Researcher: The target is ZnuC from Pseudomonadota, the ATP-binding protein of a zinc importer. The site spans loops and helices, mixing hydrophobic and charged side chains.

The target sequence is MTARITARIPDRFPTAEILIEAESLSVTRRGKKILSNAGVRVRAGEIVTLIGPNGAGKTTVVRIVLGLMKPDRGEVFRRPGLVVGYMPQRLHIDPTLPLTVGRFLTLGAKRGRPRTLDRTNRVLEEVGSGTIMDTPLEAVSGGEFQRVLLARALLRDPDLLVLDEPSQGIDVTGQADLFGLISRIRDQRGCGVLMVSHDLHLVMAQTDEVICLNHHVCCAGHPETVANDPSYIELFGKQVADSLAVYHHHHDHAHDADGRMVPLDGPTGDFPGEEDERASRG

The starting design, a 94-residue minibinder, is SLLEKLEKLVQKVVDKFPDSKGAKEALRIIREHIKKLRENGVKPEAEEEGEEVVEFIRKNLNKILRLLLEAAGGKEDPEINQAMDMAIFIAEAL

Predicted complex (target, then binder):
Amino acid sequence: MTARITARIPDRFPTAEILIEAESLSVTRRGKKILSNAGVRVRAGEIVTLIGPNGAGKTTVVRIVLGLMKPDRGEVFRRPGLVVGYMPQRLHIDPTLPLTVGRFLTLGAKRGRPRTLDRTNRVLEEVGSGTIMDTPLEAVSGGEFQRVLLARALLRDPDLLVLDEPSQGIDVTGQADLFGLISRIRDQRGCGVLMVSHDLHLVMAQTDEVICLNHHVCCAGHPETVANDPSYIELFGKQVADSLAVYHHHHDHAHDADGRMVPLDGPTGDFPGEEDERASRG
Amino acid sequence: SLLEKLEKLVQKVVDKFPDSKGAKEALRIIREHIKKLRENGVKPEAEEEGEEVVEFIRKNLNKILRLLLEAAGGKEDPEINQAMDMAIFIAEAL
């Protein structure tokens, strides 16, 4: 091995604090290679999007990053004291349950703590849903429910957001609004974001770094660089690549070879050591 | 284990609301799955019990939540909230 896999990932925020870095991940399960020398790095203030076909190992990378799974080989660095907010792909709450948004968001909180209610209101306002605290879950739209799930992750006051297919099941307008919201939250809080998506043109405007995964890192870079990479085009086909070329002119961006930017200062946070592993329980 | 933590939280709800058929049914559902896991004891990757638990909760999450909400006649209760929060937490773990 002549170089670290994360050294081949462009480093656009070289002075920002590293929140997580997974290097040379290998996972084999039941005779199948799930991951072969995969890697990811997320710095404070950075949005990193992991894309790839179903079964490419995206969820396995997320589980390893969250500490819910150990790789067979490789190393995982998590900043000491890192607080993670996690928005899973599959959480289906029946909207006919007699739950308000506020009760749902505060289920784990001790009764009678005014700071919890104030925090919940502030986070709901942050996600653009500040008037729905007392609204029954059945009365919120699918796009509003996704914002409620994002608010739930944000209530942990995270240094890192991990978002697994956050736009699944909402319409195109709501998807674009959600990704714009995620970008604004990152700007306002200075947190890092690791996002999993299968739809590159929805994330293209909002993500700083794309990692294309097919059991290994096929390519990585700025969205426009990835869109023109032969490995990405081969994996996802010409039709997707043509869509990305159209979006290229809508992005005010620096030269891809020098995609580095002056990063935001890294946040601070408390994340238990590896022995305590389960700060964001999965 | 996570499912045993959920069982303990639901047992607290049953203790607080002993006349609740919903709370008792939620406890029964959880205990039957724990019994099934114990009877089938072999896991290929010793640590994969969590994944089977997650799939169980995902399939039954809304039923368990509805049964627990009914326990106090729809009133908010800290023990009920903690049990529901644990069930949701397990479902999030994939």

Modeller: All the structures and binding outcomes here are computed, not measured.

Researcher: Take the starting design as the baseline and change leucine 2 to tryptophan, glycine 74 to aspartate and glutamate 92 to histidine. Leu2 has no stable contact, Gly74 grazes target Arg103, and Glu92 meets target Pro88 and Leu91 and pairs with Arg152. Does this favour predicted binding?

Modeller: It is predicted to make little difference, so the baseline stays. Trp2 and Asp74 make no lasting contact. The new histidine packs against target Leu91 and His92 and hydrogen-bonds to the latter's backbone, perhaps offsetting the lost salt bridge.

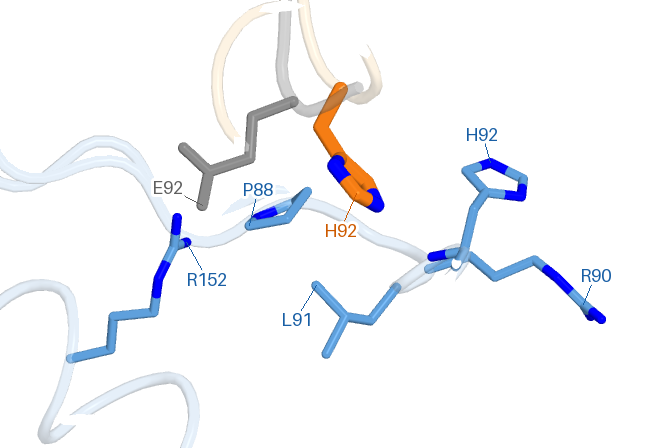
Glutamate 92 to histidine near target Leu91, His92 and Arg152, with the old side chain gray, the new orange and the target blue. The close-ups each come from a single predicted structure, whose polar contacts are dashed; some don't hold up in repeat predictions, and the text doesn't count them.

Researcher: Do glutamate 51 to glutamine, leucine 65 to tyrosine and phenylalanine 89 to alanine undermine the baseline? Leu65, on helix 3, rests against target Leu97, while Glu51 and Phe89 only brush target Arg63 and Arg152, respectively.

Modeller: Yes, predicted binding falls sharply, and no reliable pose emerges. Tyrosine may be too bulky or polar beside Leu97, but the three swaps cannot be separated.

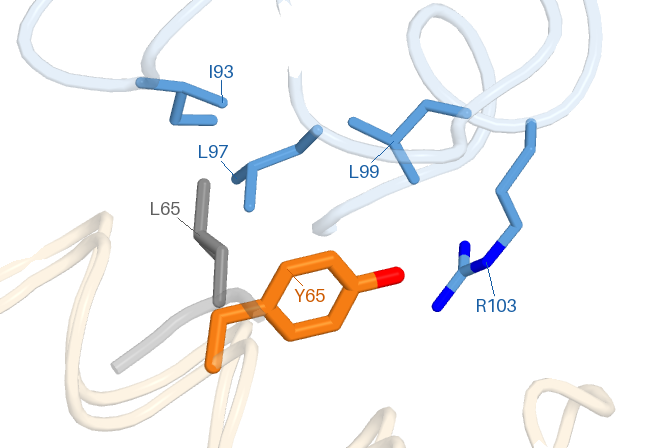
Leucine 65 to tyrosine near target Ile93, Leu97 and Leu99.

Researcher: Is a variant with arginine 66 to threonine and asparagine 81 to leucine predicted to bind less well? Arg66 pairs with target Asp94, hydrogen-bonds to Thr96 and lies against Leu97. Asn81 hydrogen-bonds to target Arg103 and touches Leu107.

Modeller: Yes, far less well in the prediction. The binder shifts, Thr66 scarcely reaches target Leu97, and Leu81 keeps only the Leu107 contact. Losing polar links at both positions is the likely cost.

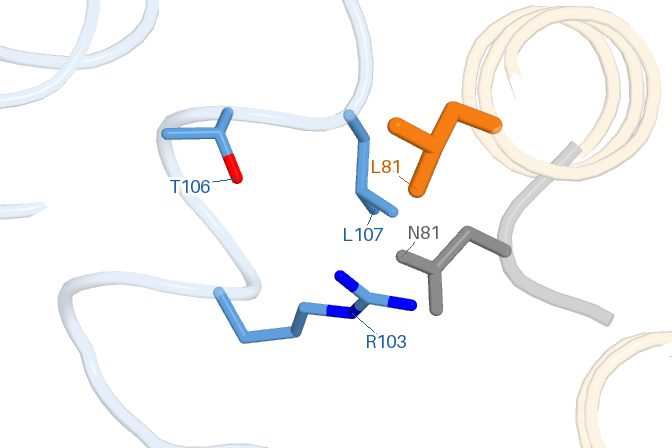
Asparagine 81 to leucine near target Arg103 and Leu107.

Researcher: Would a variant with asparagine 62 to leucine be expected to bind less well? Asn62 sits against target Ile93 and Asp94, hydrogen-bonding to the Asp94 backbone.

Modeller: Yes, weaker binding is expected. Leucine touches target Asp94 and Leu97 but cannot make that hydrogen bond, and binder Arg66 loses its salt bridge. The asparagine probably helps position this target loop.

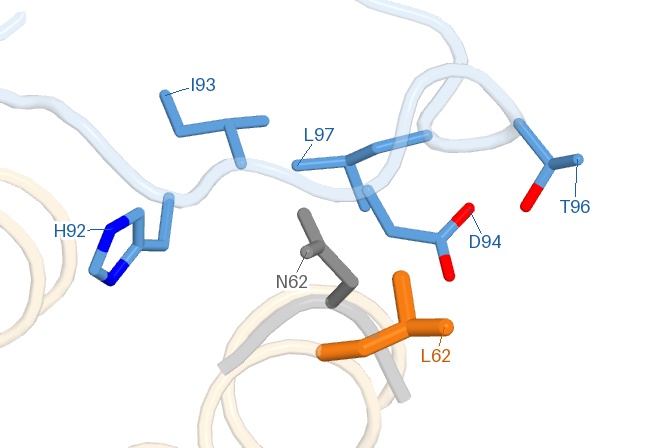
Asparagine 62 to leucine near target Ile93, Asp94 and Leu97.

Researcher: Evaluate glutamate 76 to tyrosine, proline 78 to lysine and isoleucine 80 to valine. Glu76 leans on target Arg103, Pro78 leans on Arg111, and Ile80 skims Arg103.

Modeller: The variant probably matches the baseline, which stays. Tyr76 and Val80 hardly touch target Arg103, and Lys78 finds no partner. In the shifted pose, binder Asp85 loses its salt bridge to target Arg152, but the backbone of binder Gly74 and Lys75 hydrogen-bonds to Arg103, which may compensate.

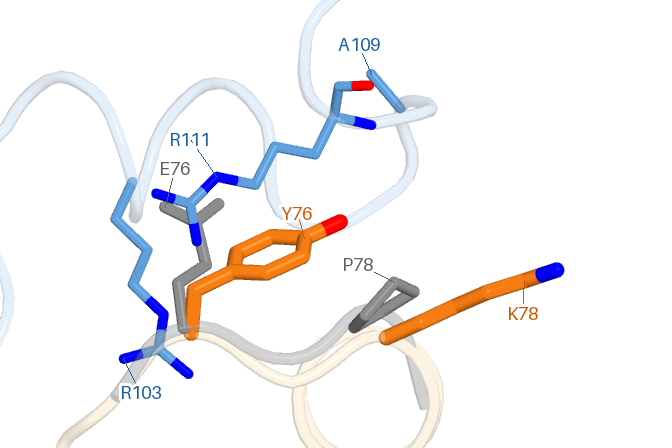
Glutamate 76 to tyrosine and proline 78 to lysine near target Arg103 and Arg111.

Researcher: Does isoleucine 88 to glutamate favour predicted binding? Ile88, on helix 4, nestles against target Leu91 and Phe104.

Modeller: It strongly disfavours predicted binding. The binder moves, and Glu88 meets target Ile93 and Leu107 and pairs with Arg152, while binder Asp85 loses that pairing. An exchanged salt bridge probably cannot repay putting a charge among hydrophobic residues.

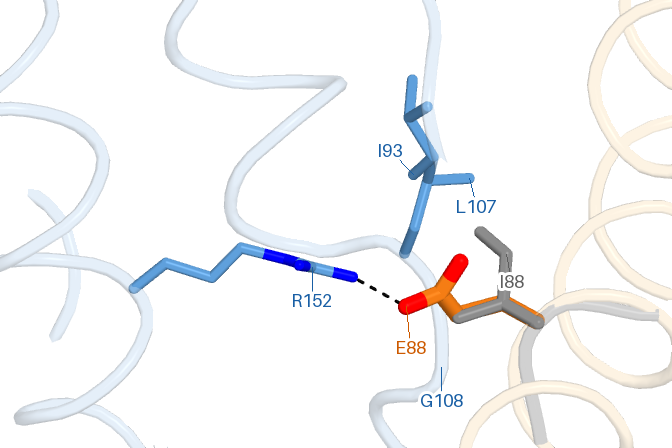
Isoleucine 88 to glutamate near target Ile93, Leu107 and Arg152, with the old binder laid onto the new pose.

Researcher: Does leucine 65 to histidine, on its own, undermine the baseline? That is the leucine against target Leu97.

Modeller: Yes, predicted binding drops steeply, with no dependable pose. A polar ring seems a poor substitute for leucine on this greasy surface.

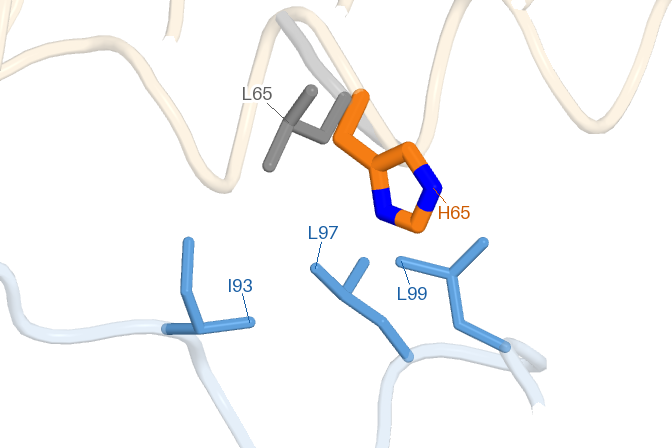
Leucine 65 to histidine near target Ile93, Leu97 and Leu99, with the variant laid onto the earlier pose.

Researcher: Is a variant with lysine 43 to proline and asparagine 81 to aspartate predicted to bind less well? Lys43 is a loop residue without a steady contact, and Asn81 touches target Arg103 and Leu107.

Modeller: No, it is predicted to bind better, and both swaps enter the baseline. Asp81 keeps the Leu107 contact and forms a salt bridge with Arg103. As the pose shifts, binder Glu55 pairs with target Arg90 and binder Asp85 lets go of Arg152. Complementing Arg103's charge is a plausible reason, though Pro43, still making no contact, could contribute.

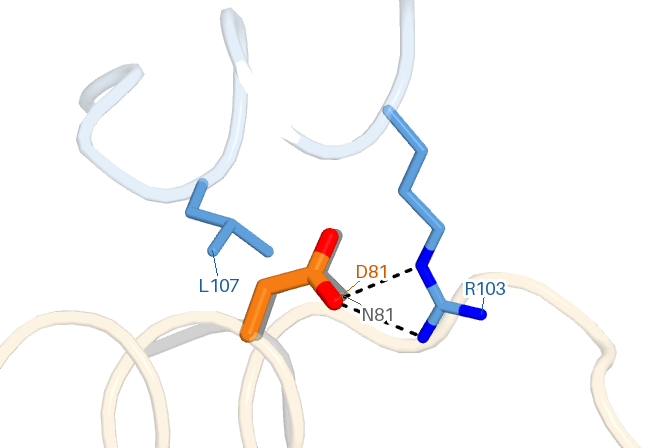
Asparagine 81 to aspartate near target Arg103 and Leu107.

Researcher: Would a variant with alanine 91 to leucine be expected to bind less well? The alanine only just reaches the target's own Leu91.

Modeller: No, it is expected to bind better and becomes the baseline. The leucine lightly touches target Leu91, His92 and Ile93. Binder Arg58 leaves the like-charged target Arg90 and hydrogen-bonds to His92, and binder Asp85 regains Arg152, though Glu55 loses its salt bridge. The larger side chain may work by reseating the binder.

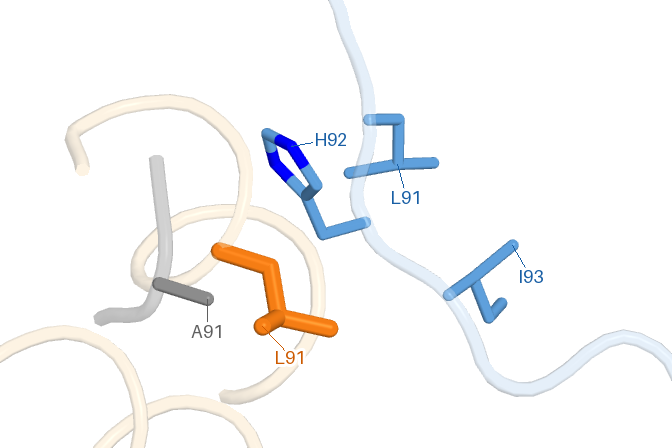
Alanine 91 to leucine near target Leu91, His92 and Ile93.

Researcher: Evaluate phenylalanine 89 to arginine. In this baseline, Phe89 lies against target Leu68.

Modeller: It probably performs about the same, so Phe89 stays. Arg89 sits near the like-charged target Arg156, and binder Arg58 loses its hydrogen bond. New packing of binder Met84 on target Leu99, and binder Ile88 on target Ile93, may balance that.

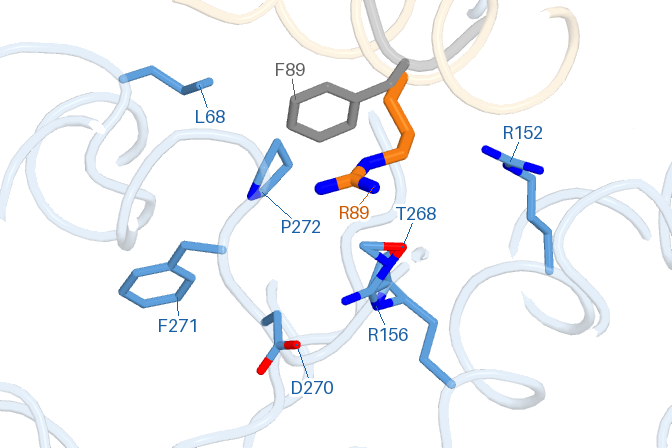
Phenylalanine 89 to arginine near target Leu68, Arg152 and Arg156.

Researcher: Does leucine 65 to arginine favour predicted binding? Leu65 still contacts target Leu97.

Modeller: It heavily disfavours binding in the prediction, leaving no trustworthy pose. As with histidine, and possibly tyrosine, a polar group seems unwelcome on this hydrophobic patch.

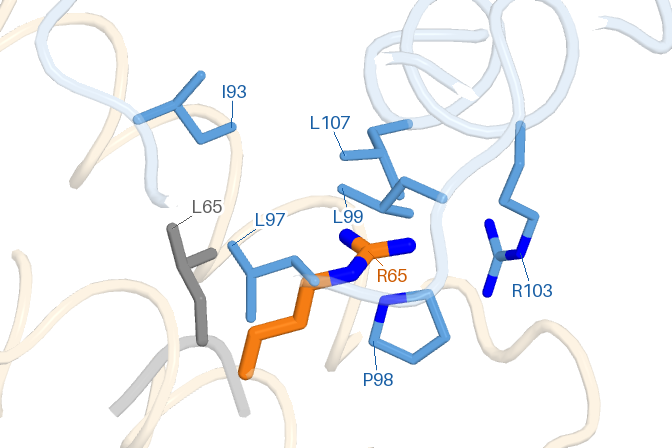
Leucine 65 to arginine near target Ile93, Leu97 and Leu99, with the variant laid onto the earlier pose.

Researcher: Does leucine 91 to glycine undermine the baseline? This leucine brushes target Leu91, His92 and Ile93.

Modeller: Yes, predicted binding weakens. Glycine makes no stable contact, the pose shifts, and binder Arg58 loses target His92. That fits a role for bulk in seating the binder, although glycine may also loosen the helix.

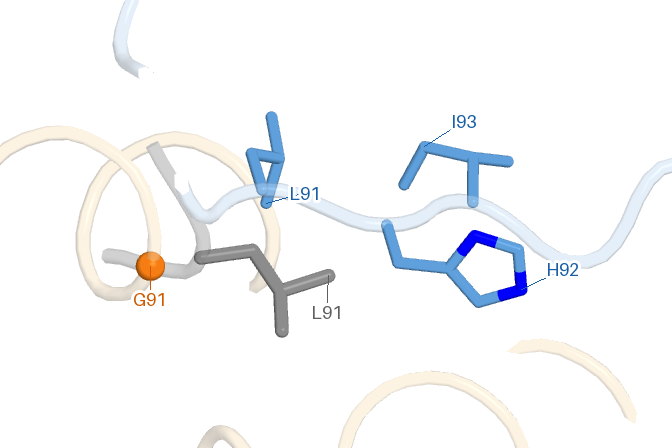
Leucine 91 to glycine near target Leu91, His92 and Ile93.

Researcher: Is a variant with histidine 33 to threonine, asparagine 60 to glutamine and alanine 93 to valine predicted to bind less well? The first two have no lasting contact, and Ala93 hydrogen-bonds through its backbone to target Arg63.

Modeller: No, it is predicted to bind better, and all three join the baseline. In an adjusted pose, Val93 keeps that bond and adds packing against target Leu68 and Tyr86, while Thr33 and Gln60 still make no contact. Extra hydrophobic coverage is a likely explanation, but the valine's share is not isolated.

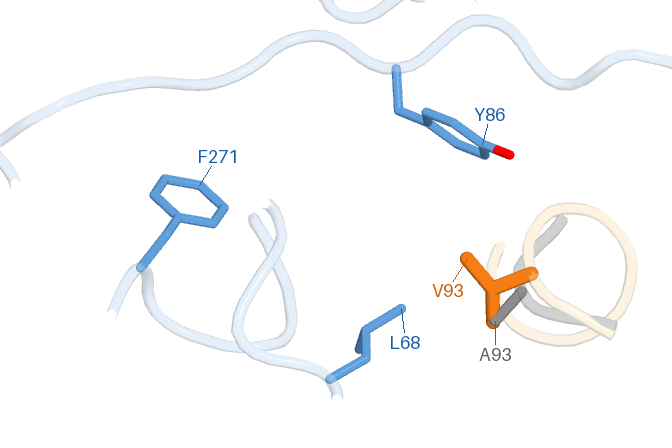
Alanine 93 to valine near target Leu68 and Tyr86.

Researcher: Would a variant with asparagine 62 to histidine, glutamate 79 to glutamine and leucine 91 to valine be expected to bind less well? Asn62 now hydrogen-bonds to the backbone of target His92 and Asp94, Glu79 pairs with target Arg111, and binder Leu91 grazes target residues 91 to 93.

Modeller: Yes, weaker binding is expected. His62 keeps both hydrogen bonds and Val91 packs against target Leu91 and His92, but Gln79 loses the salt bridge. The pose also moves, costing binder Arg58 its hydrogen bond and Leu65 and Leu69 some packing. Any of these losses could matter.

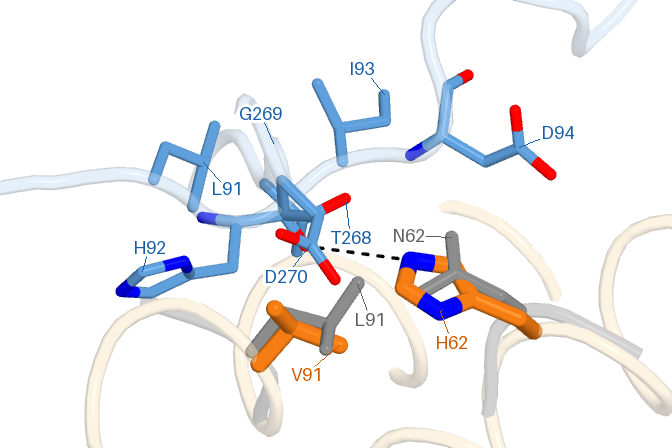
Asparagine 62 to histidine and leucine 91 to valine near target Leu91, His92, Ile93 and Asp94.

Researcher: Evaluate glutamate 76 to serine. Glu76, in a loop, rests on target Arg103.

Modeller: It probably matches the baseline, so Glu76 stays. Serine scarcely touches Arg103, but the backbone of binder Lys75 gains a hydrogen bond to it. As with the tyrosine variant, this side chain seems to matter little.

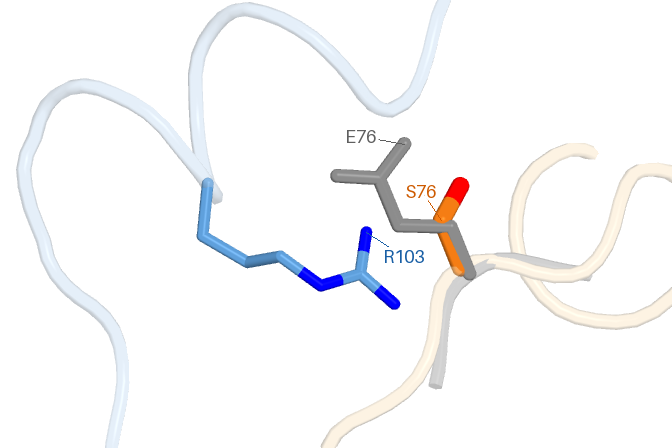
Glutamate 76 to serine beside target Arg103.

Researcher: Which design comes out best overall?

Modeller: The one carrying Thr33, Pro43, Gln60, Asp81, Leu91 and Val93. It is predicted to bind far better than the start, with a confidently modelled interface.

Its sequence is SLLEKLEKLVQKVVDKFPDSKGAKEALRIIRETIKKLRENGVPPEAEEEGEEVVEFIRKQLNKILRLLLEAAGGKEDPEIDQAMDMAIFILEVL

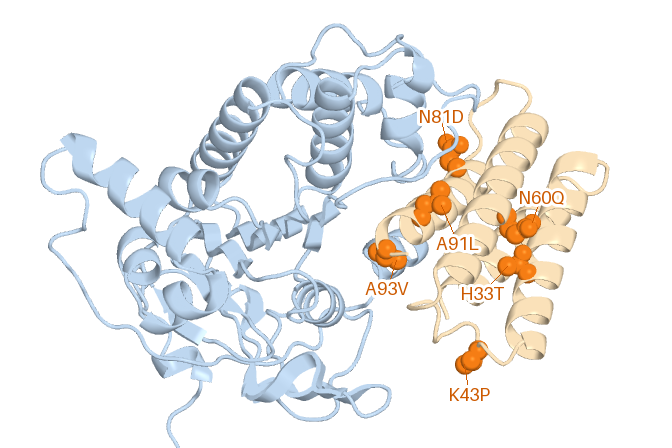
The final complex, with the target pale blue, the binder pale orange and side chains that differ from the start as orange spheres.

Researcher: What does this target want from a binder?

Modeller: The predictions favour hydrophobic side chains on helices 3 and 4, bordered by polar partners. Binder Leu65 covers target Ile93 and Leu97, with Leu69 alongside, and binder Ile88 covers target Leu91, Ile93 and Phe104. Leucine at binder position 91 does better than alanine or glycine, and valine at 93 plausibly extends the packing.

Around these, the favoured design offers hydrogen bonds from Arg58 and Asn62 to the target's His92 to Asp94 stretch, and pairs Arg66 with target Asp94. Its acids face the target's arginines: Glu79 to Arg111, Asp81 to Arg103, and Asp85 and Glu92 to Arg152. Binder positions 76, 78, 89 and 92 appear more tolerant of change. The predictions argue against polar or charged residues at 65, an acid at 88, leucine at 62, glycine at 91, and removing the polar links at 66 and 81 together.